Changing a nanobody against a TonB C-terminal domain

The target, from a TonB C-terminal domain-containing protein of an unclassified Phenylobacterium: MHTFLPQRTRAQQVRGEGTIECDVAAGGRLQNCAITDETPGGYGFGEAAMKLQSGRILDMARSKARPGQRVSMTAMFFPPYPAR

The starting binder, a nanobody of 126 residues: EVQLVESGGGLVQAGDSLRLSCTASGRISSSYLVAWFRQAPGKEREFVSVIRWSGDSTDYADSVRGRFSISADSAKNTVYLQMNSLKPEDTAVYYCAVSPPLPDGYSILIDGDMHWGQGTQVTVSS

The predicted pose of the binder on its target:
Amino acid sequence: MHTFLPQRTRAQQVRGEGTIECDVAAGGRLQNCAITDETPGGYGFGEAAMKLQSGRILDMARSKARPGQRVSMTAMFFPPYPAR
Amino acid sequence: EVQLVESGGGLVQAGDSLRLSCTASGRISSSYLVAWFRQAPGKEREFVSVIRWSGDSTDYADSVRGRFSISADSAKNTVYLQMNSLKPEDTAVYYCAVSPPLPDGYSILIDGDMHWGQGTQVTVSS
């Protein structure tokens, strides 16, 4: 089982987002990432965003980012809404 | 890989309505999340609305709540965004995206990980 978010966040069904900022290396690799925001705070969205995006490779054909730049990326987390 | 095509945009006047469509090339499971985003010139892409394919679970950005309505037609493999009471501030290219749920039931949409389509332009004149 893959769990990125704290149990409290999952139990309360909190929707949120986390933002990280990373350097773009040659080939689109992300390096030197830091958490820059999470909304709402205190629910682990920043750390979850970091775990999801650590070591990823950007598709340079579809991205405005270029090697040598620092980019900001936001992950949005949506709880499992029950079906009616 | 599921490919999404946005359509239904156009040039309208403030107060008008438009309905956008997001049609998927393959099957979308009832547990998948489908969302609309928009990007105005010079601005970051922003969340607009989301629906979990399985039913009536929806959410909206505060700026559109009460004016926009999202729905799904599984028979047509399509998600709709009904946009009422349009304002010049709604002018943007609109994109849709789909994400499967993770094992814990949460769904994740990440800007930069999605394969953005061409989008559909909505222009609202005053």

The site centres on a target strand running from Ser72 to Phe78. The binder's CDR3 loop lies alongside it, with Ser107, Leu109 and Asp111 making backbone hydrogen bonds to target Phe78, Met76 and Thr74. Binder Ile108 and Ile110 reach target Leu52 on a nearby helix, while target Arg15 and Arg56 offer positive charges. Numbering is sequential along each chain and follows no antibody scheme.

All structures and binding effects here are computed, and only experiments could confirm them. Each mutant is made from the working design, the best so far, and replaces it only by doing better.

Q: With arginine in place of Ser107, is the binder at least as good as the starting design?

A: Yes, it is predicted to surpass it, and becomes the working design. Arg107 keeps serine's backbone bond to target Phe78, and the longer residue also lies against Phe78 and hydrogen-bonds to the backbone of target Pro79. These additions probably outweigh the hydrogen bonds lost by binder Ser57 and Asp59.

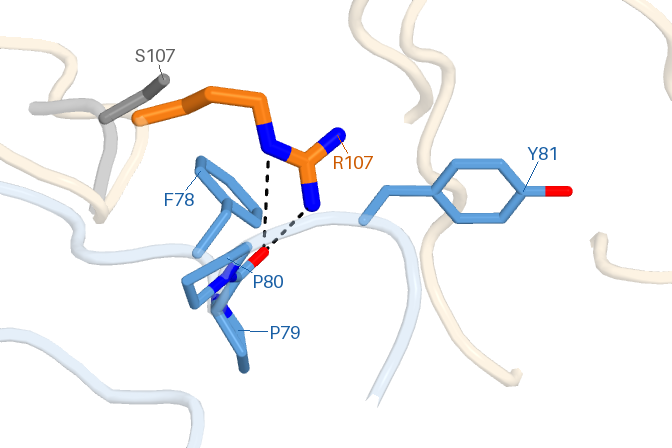
Arginine (orange) in place of Ser107 (gray), with target Phe78, Pro79, Pro80 and Tyr81 in blue. In every panel, a dashed line is a polar contact in that particular model; only those that persist from model to model count as bonds in the text.

Q: Does binding survive isoleucine in place of Tyr106 intact?

A: No, predicted binding weakens greatly. Tyrosine nestles among target Leu5, Arg10, Val14 and Phe77 through Pro80, hydrogen-bonding to the backbone of Thr9 and Val14. Isoleucine, with neither ring nor hydroxyl, reaches only target Met1. In this working design, the tyrosine appears to anchor the loop.

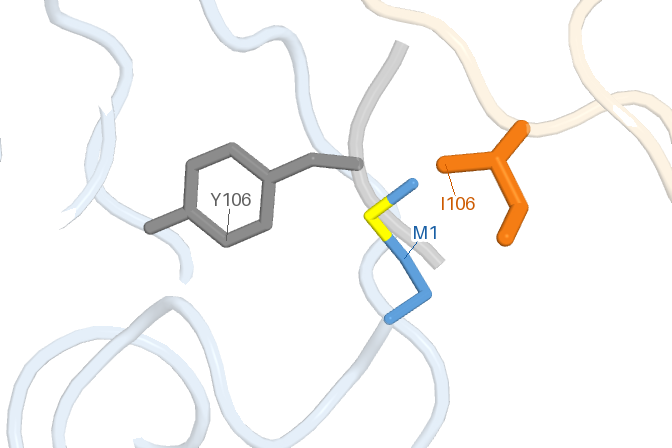
Isoleucine in place of Tyr106 near target Met1, with the old binder laid onto the new pose.

Q: What does valine in place of Ile108 do to affinity?

A: It leaves predicted affinity about the same, so Ile108 stays. Valine keeps the contacts with target Leu52 and Phe77 and adds Ala75, suggesting that a slightly smaller branched side chain suits this nonpolar patch equally well.

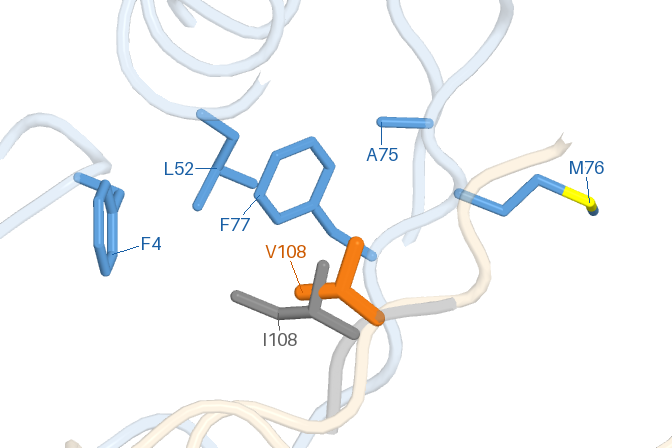
Valine in place of Ile108, with target Leu52, Ala75 and Phe77.

Q: How would phenylalanine in place of Pro103, with valine in place of Ile108, change the interaction?

A: It is predicted to weaken it sharply. Phe103 meets target Phe4, Leu52 and Phe77, where proline had no lasting contact, but binder Arg107 loses its packing against target Phe78 and its bond to Pro79. Valine alone is neutral, so the ring, or the pairing, may unsettle this version of the loop.

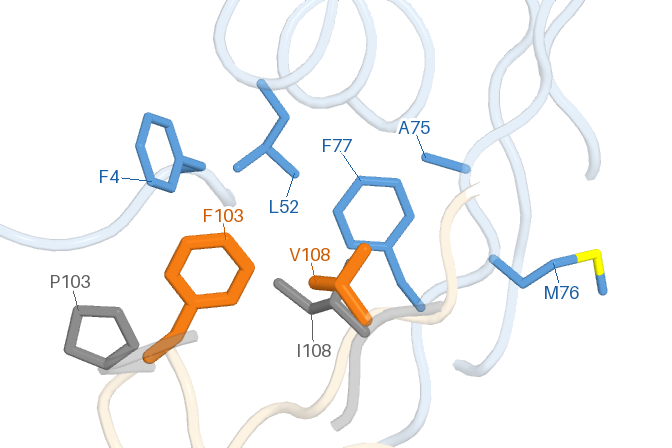
Phenylalanine in place of Pro103 and valine in place of Ile108, with target Phe4, Leu52 and Phe77.

Q: If tyrosine in place of Asp104 were the only difference, would binding remain the same?

A: No, computed binding falls steeply. Both residues touch target Phe4, but uncharged tyrosine cannot keep aspartate's salt bridge to target Arg10. That loss, with no new contact to offset it, may be part of the reason.

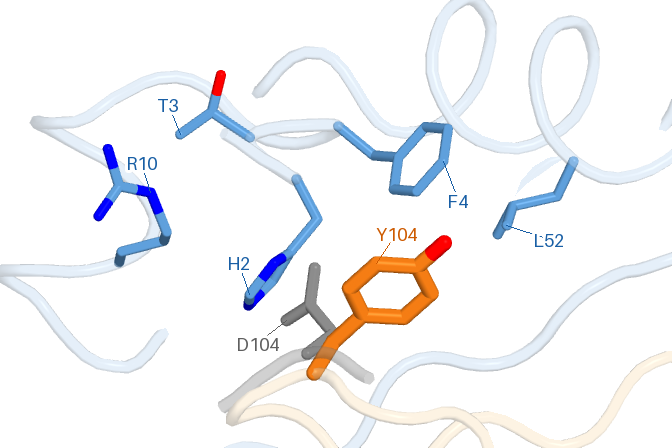
Tyrosine in place of Asp104, with target Phe4 and Arg10.

Q: Does a mutant with arginine in place of Asp104 and isoleucine in place of Tyr106 at least match the working design?

A: No, it is predicted to fall far short. Arg104 gives up the salt bridge to target Arg10 and only grazes His2, while Ile106 trades tyrosine's broad contacts for target Pro82. The isoleucine is already costly alone, so arginine's share is unclear.

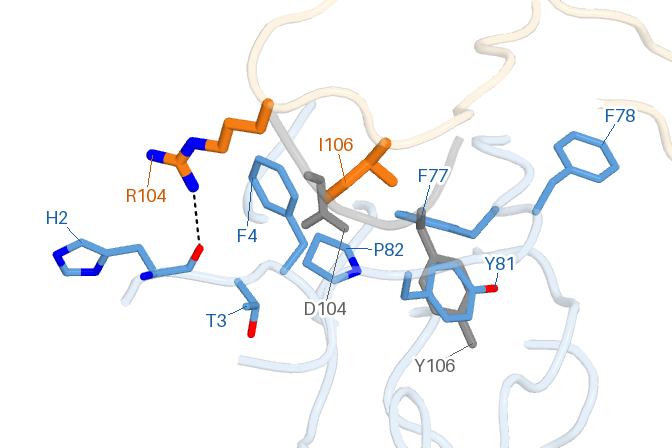
Arginine in place of Asp104 and isoleucine in place of Tyr106, with target His2 and Pro82.

Q: Does binding hold up with glutamate in place of Asp59 and valine in place of Leu109?

A: No, it is expected to weaken severely. Asp59 has a salt bridge to target Arg15, Leu109 bonds to the backbone of target Met76, and both touch target Phe78. The mutant cannot be placed reliably on the target, so contacts cannot explain why such modest changes cost so much.

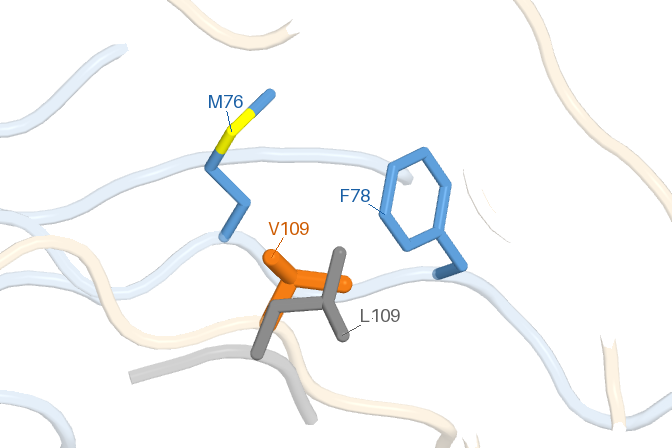
Valine in place of Leu109, with target Met76 and Phe78.

Q: What happens to affinity with arginine in place of Asp104 and isoleucine in place of Gly112?

A: Predicted affinity rises, and both changes are carried forward. Ile112 rests against target Met73, where glycine offered no side chain. Arg104 loses aspartate's contacts with target Phe4 and Arg10, and binder Tyr106 lets go of target Arg10 and its bonds to Thr9 and Val14, gaining Phe4, Tyr81 and Pro82. The added nonpolar contact may help, but neither change is tested alone.

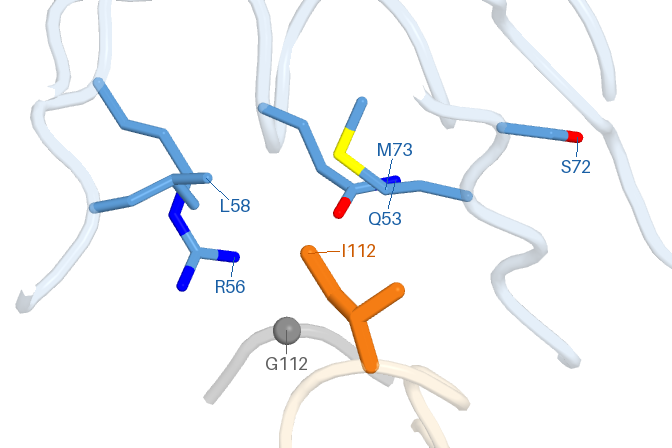
Isoleucine in place of Gly112, with target Leu58, Ser72 and Met73.

Q: How would phenylalanine in place of Ile108 and tyrosine in place of Ile110 affect the interaction?

A: They would greatly weaken the modelled interaction. The isoleucines together cover target Leu52, Gln53, Ala75 and Phe77. In the mutant the binder shifts, and the new residues pair with the backbone of target Met76 and Thr74. The rings may be too bulky for the space between helix and strand.

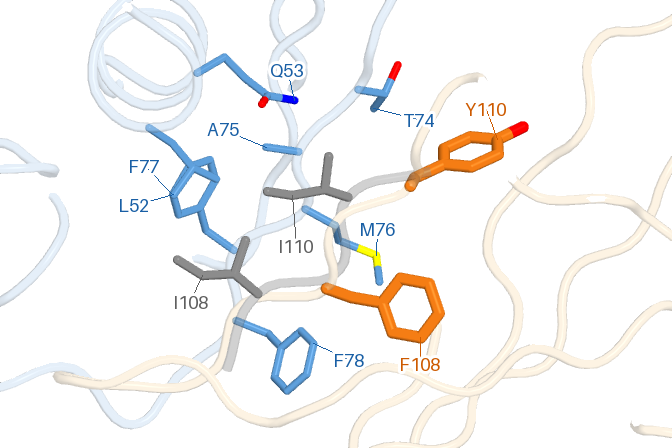
Phenylalanine in place of Ile108 and tyrosine in place of Ile110, with target Leu52, Thr74 and Met76.

Q: If valine in place of Ile108 were the only difference from the present working design, would binding remain the same?

A: Yes, predicted binding is about level, and Ile108 again stays. Valine keeps target Phe77 and exchanges Leu52 for Ala75, apparently an even trade.

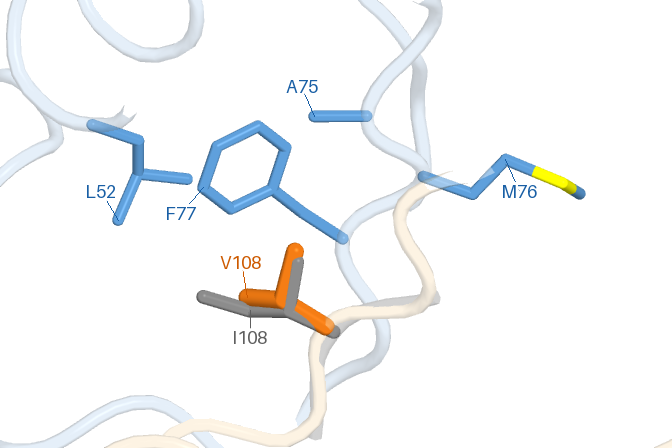
Valine in place of Ile108, with target Leu52, Ala75 and Phe77.

Q: With valine in place of Ile110 and aspartate in place of Ile112, does the binder measure up to the working design?

A: No, it is predicted to fall short. Val110 keeps target Ala75 but no longer reaches Leu52 or Gln53. Asp112 gains a hydrogen bond to target Ser63, yet puts a charge beside nonpolar Met73. Either change could be responsible.

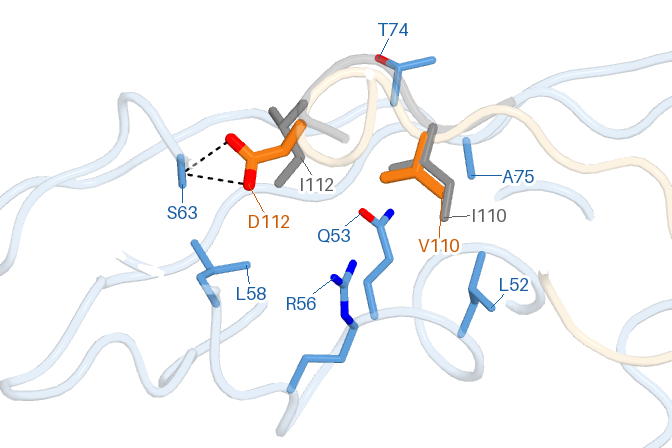
Valine in place of Ile110 and aspartate in place of Ile112, with target Leu52, Gln53, Ser63 and Ala75.

Q: Does binding survive glycine in place of Arg107 and phenylalanine in place of Leu109?

A: No, computed binding drops sharply. Both positions keep their backbone pairing, and Phe109 adds packing against target Met76. Glycine, however, loses arginine's packing against target Phe78 and its bond to Pro79, and may loosen the loop. A salt bridge between binder Asp62 and target Arg15 also disappears.

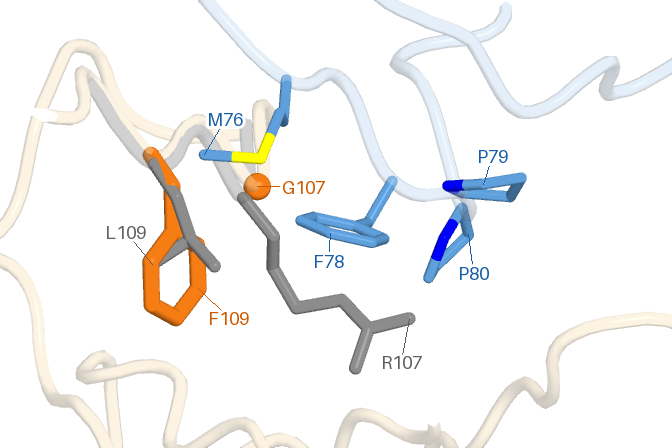
Glycine in place of Arg107 and phenylalanine in place of Leu109, with target Met76, Phe78 and Pro79.

Q: What does arginine in place of both Tyr106 and Ile108 do to affinity?

A: It reduces predicted affinity. Arg106 finds no stable partner, whereas tyrosine touches target Phe4, Tyr81 and Pro82. Arg108 still lies against target Leu52 and Phe77, a nonpolar setting that probably suits its charge poorly.

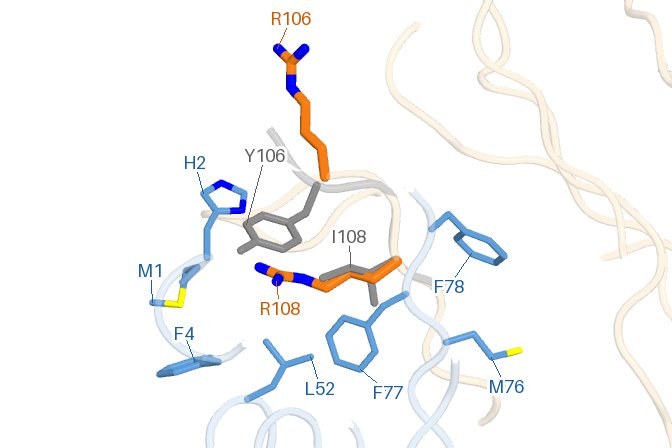
Arginine in place of Tyr106 and Ile108, with target Phe4, Leu52 and Phe77.

Q: How would serine in place of Leu109 and glutamate in place of Ile112 change the interaction?

A: They are expected to weaken it greatly. Polar side chains replace the nonpolar ones that meet target Phe78 and Met73. Lost hydrophobic contact is a plausible cause, but the mutant has no trustworthy modelled position in which to check.

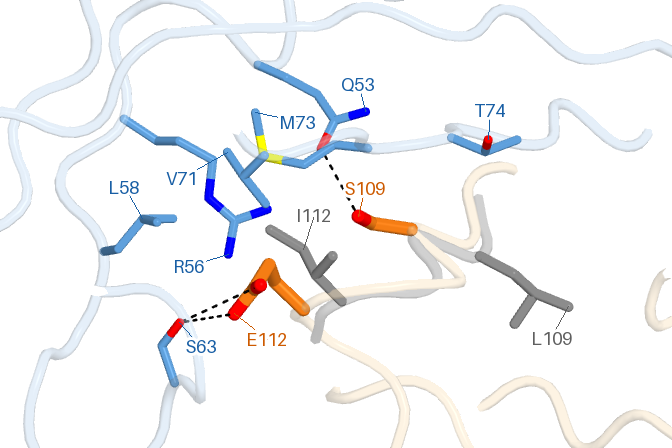
Serine in place of Leu109 and glutamate in place of Ile112, with target Gln53, Met73 and Thr74.

Q: If threonine in place of Tyr106 and aspartate in place of Leu109 were the only differences, would binding stay the same?

A: No, predicted binding decreases greatly, and the binder shifts. Asp109 leaves target Met76 and Phe78 to hydrogen-bond with Gln53. Thr106 loses tyrosine's contacts and takes over binder Arg107's backbone bond to target Phe78, suggesting that the paired strands slip out of register.

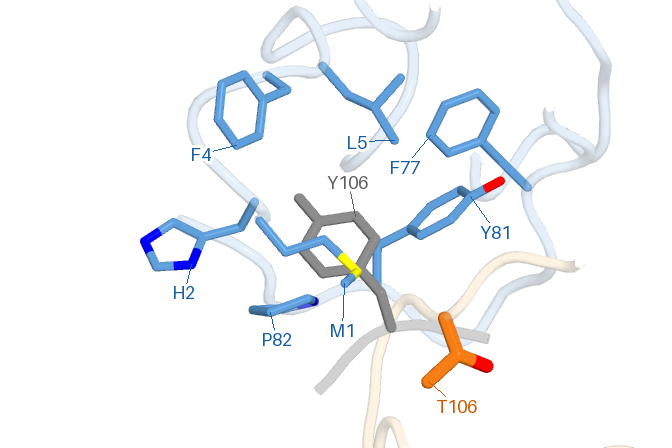
Threonine in place of Tyr106, with target Phe4, Tyr81 and Pro82.

Q: Is a mutant with alanine in place of Val50 and serine in place of Pro103 at least as good as the working design?

A: No, its predicted binding is weaker. Val50, in CDR2, touches target Phe78, and Pro103 by now touches target Phe4. Neither replacement holds its contact, probably because each offers less nonpolar surface.

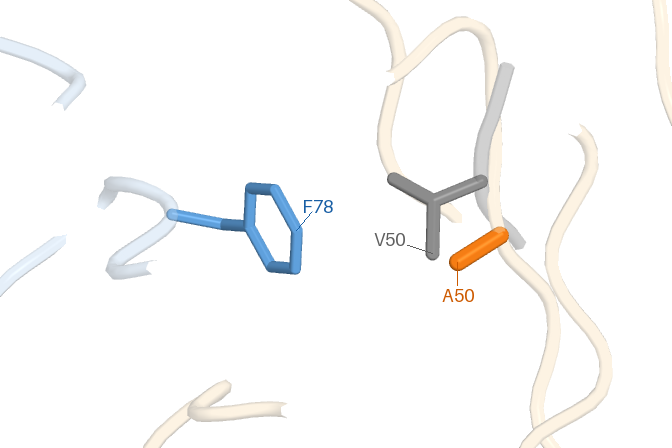
Alanine in place of Val50, with target Phe78.

Q: Does binding stay intact with phenylalanine in place of Pro103 and isoleucine in place of Tyr106?

A: Yes, predicted binding improves, and both changes join the working design. Phe103 keeps target Phe4 and adds Leu52, while Ile106 retains only target Tyr81. Each appeared earlier in a much weaker mutant, but here they come together, alongside binder Arg104 and Ile112. Tyr106 has already lost its earlier hydrogen bonds, which may make it cheaper to replace.

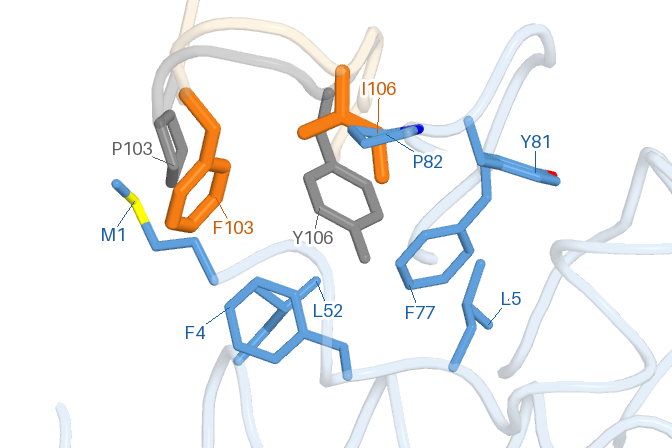
Phenylalanine in place of Pro103 and isoleucine in place of Tyr106, with target Phe4, Leu52 and Tyr81.

Q: What do valine in place of Arg107 and tyrosine in place of Ile108 do to affinity?

A: They sharply reduce predicted affinity. Val107 holds target Phe78 but loses the bond to Pro79. Tyr108 keeps target Leu52 and Phe77 but loses Phe4, and binder Phe103 parts from target Leu52, perhaps crowded out by the new ring.

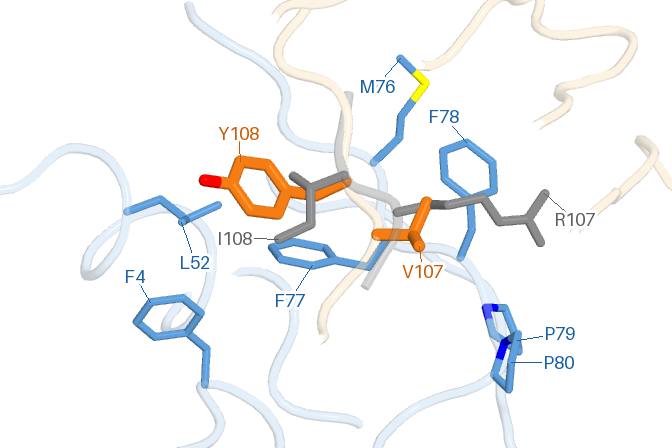
Valine in place of Arg107 and tyrosine in place of Ile108, with target Leu52, Phe77, Phe78 and Pro79.

The best design overall carries Phe103, Arg104, Ile106, Arg107 and Ile112, and is predicted to bind far better than the start: EVQLVESGGGLVQAGDSLRLSCTASGRISSSYLVAWFRQAPGKEREFVSVIRWSGDSTDYADSVRGRFSISADSAKNTVYLQMNSLKPEDTAVYYCAVSPPLFRGIRILIDIDMHWGQGTQVTVSS

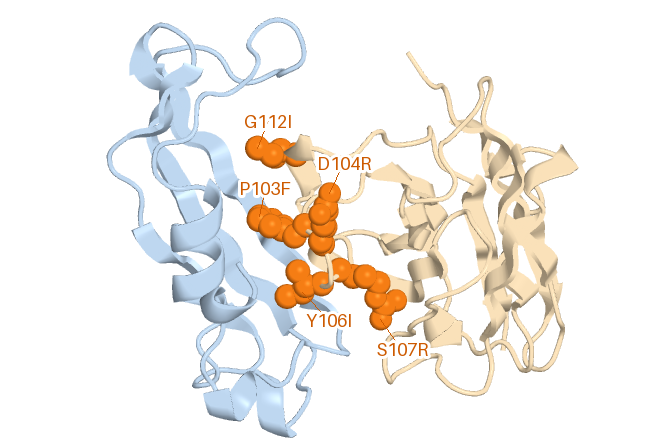
The whole final complex, with the target pale blue, the binder pale orange and the changed side chains as orange spheres.

Against this target, the predictions favor a CDR3 whose backbone at 107, 109 and 111 pairs with target Phe78, Met76 and Thr74. Arginine at 107, which also reaches target Pro79, is the one gain shown by a single change. Around it they favor aliphatic side chains: isoleucine or valine at 108 against target Phe77, leucine at 109 against Phe78, isoleucine at 110 against Ala75 and isoleucine at 112 against Met73. Binder Phe37, Phe47 and Val50 help cover target Met76 and Phe78, while binder Asp62 and Asp113 form salt bridges with target Arg15 and Arg56.

The predictions disfavor mutants with aromatic rings at binder positions 108 to 110, polar or charged residues at 108, 109 or 112, or small residues at 50 or 107, although this evidence comes from paired changes. Positions 103 to 106 are best judged as a group, since Phe103 and Ile106 are favored only together, in a binder already carrying Arg104 and Ile112.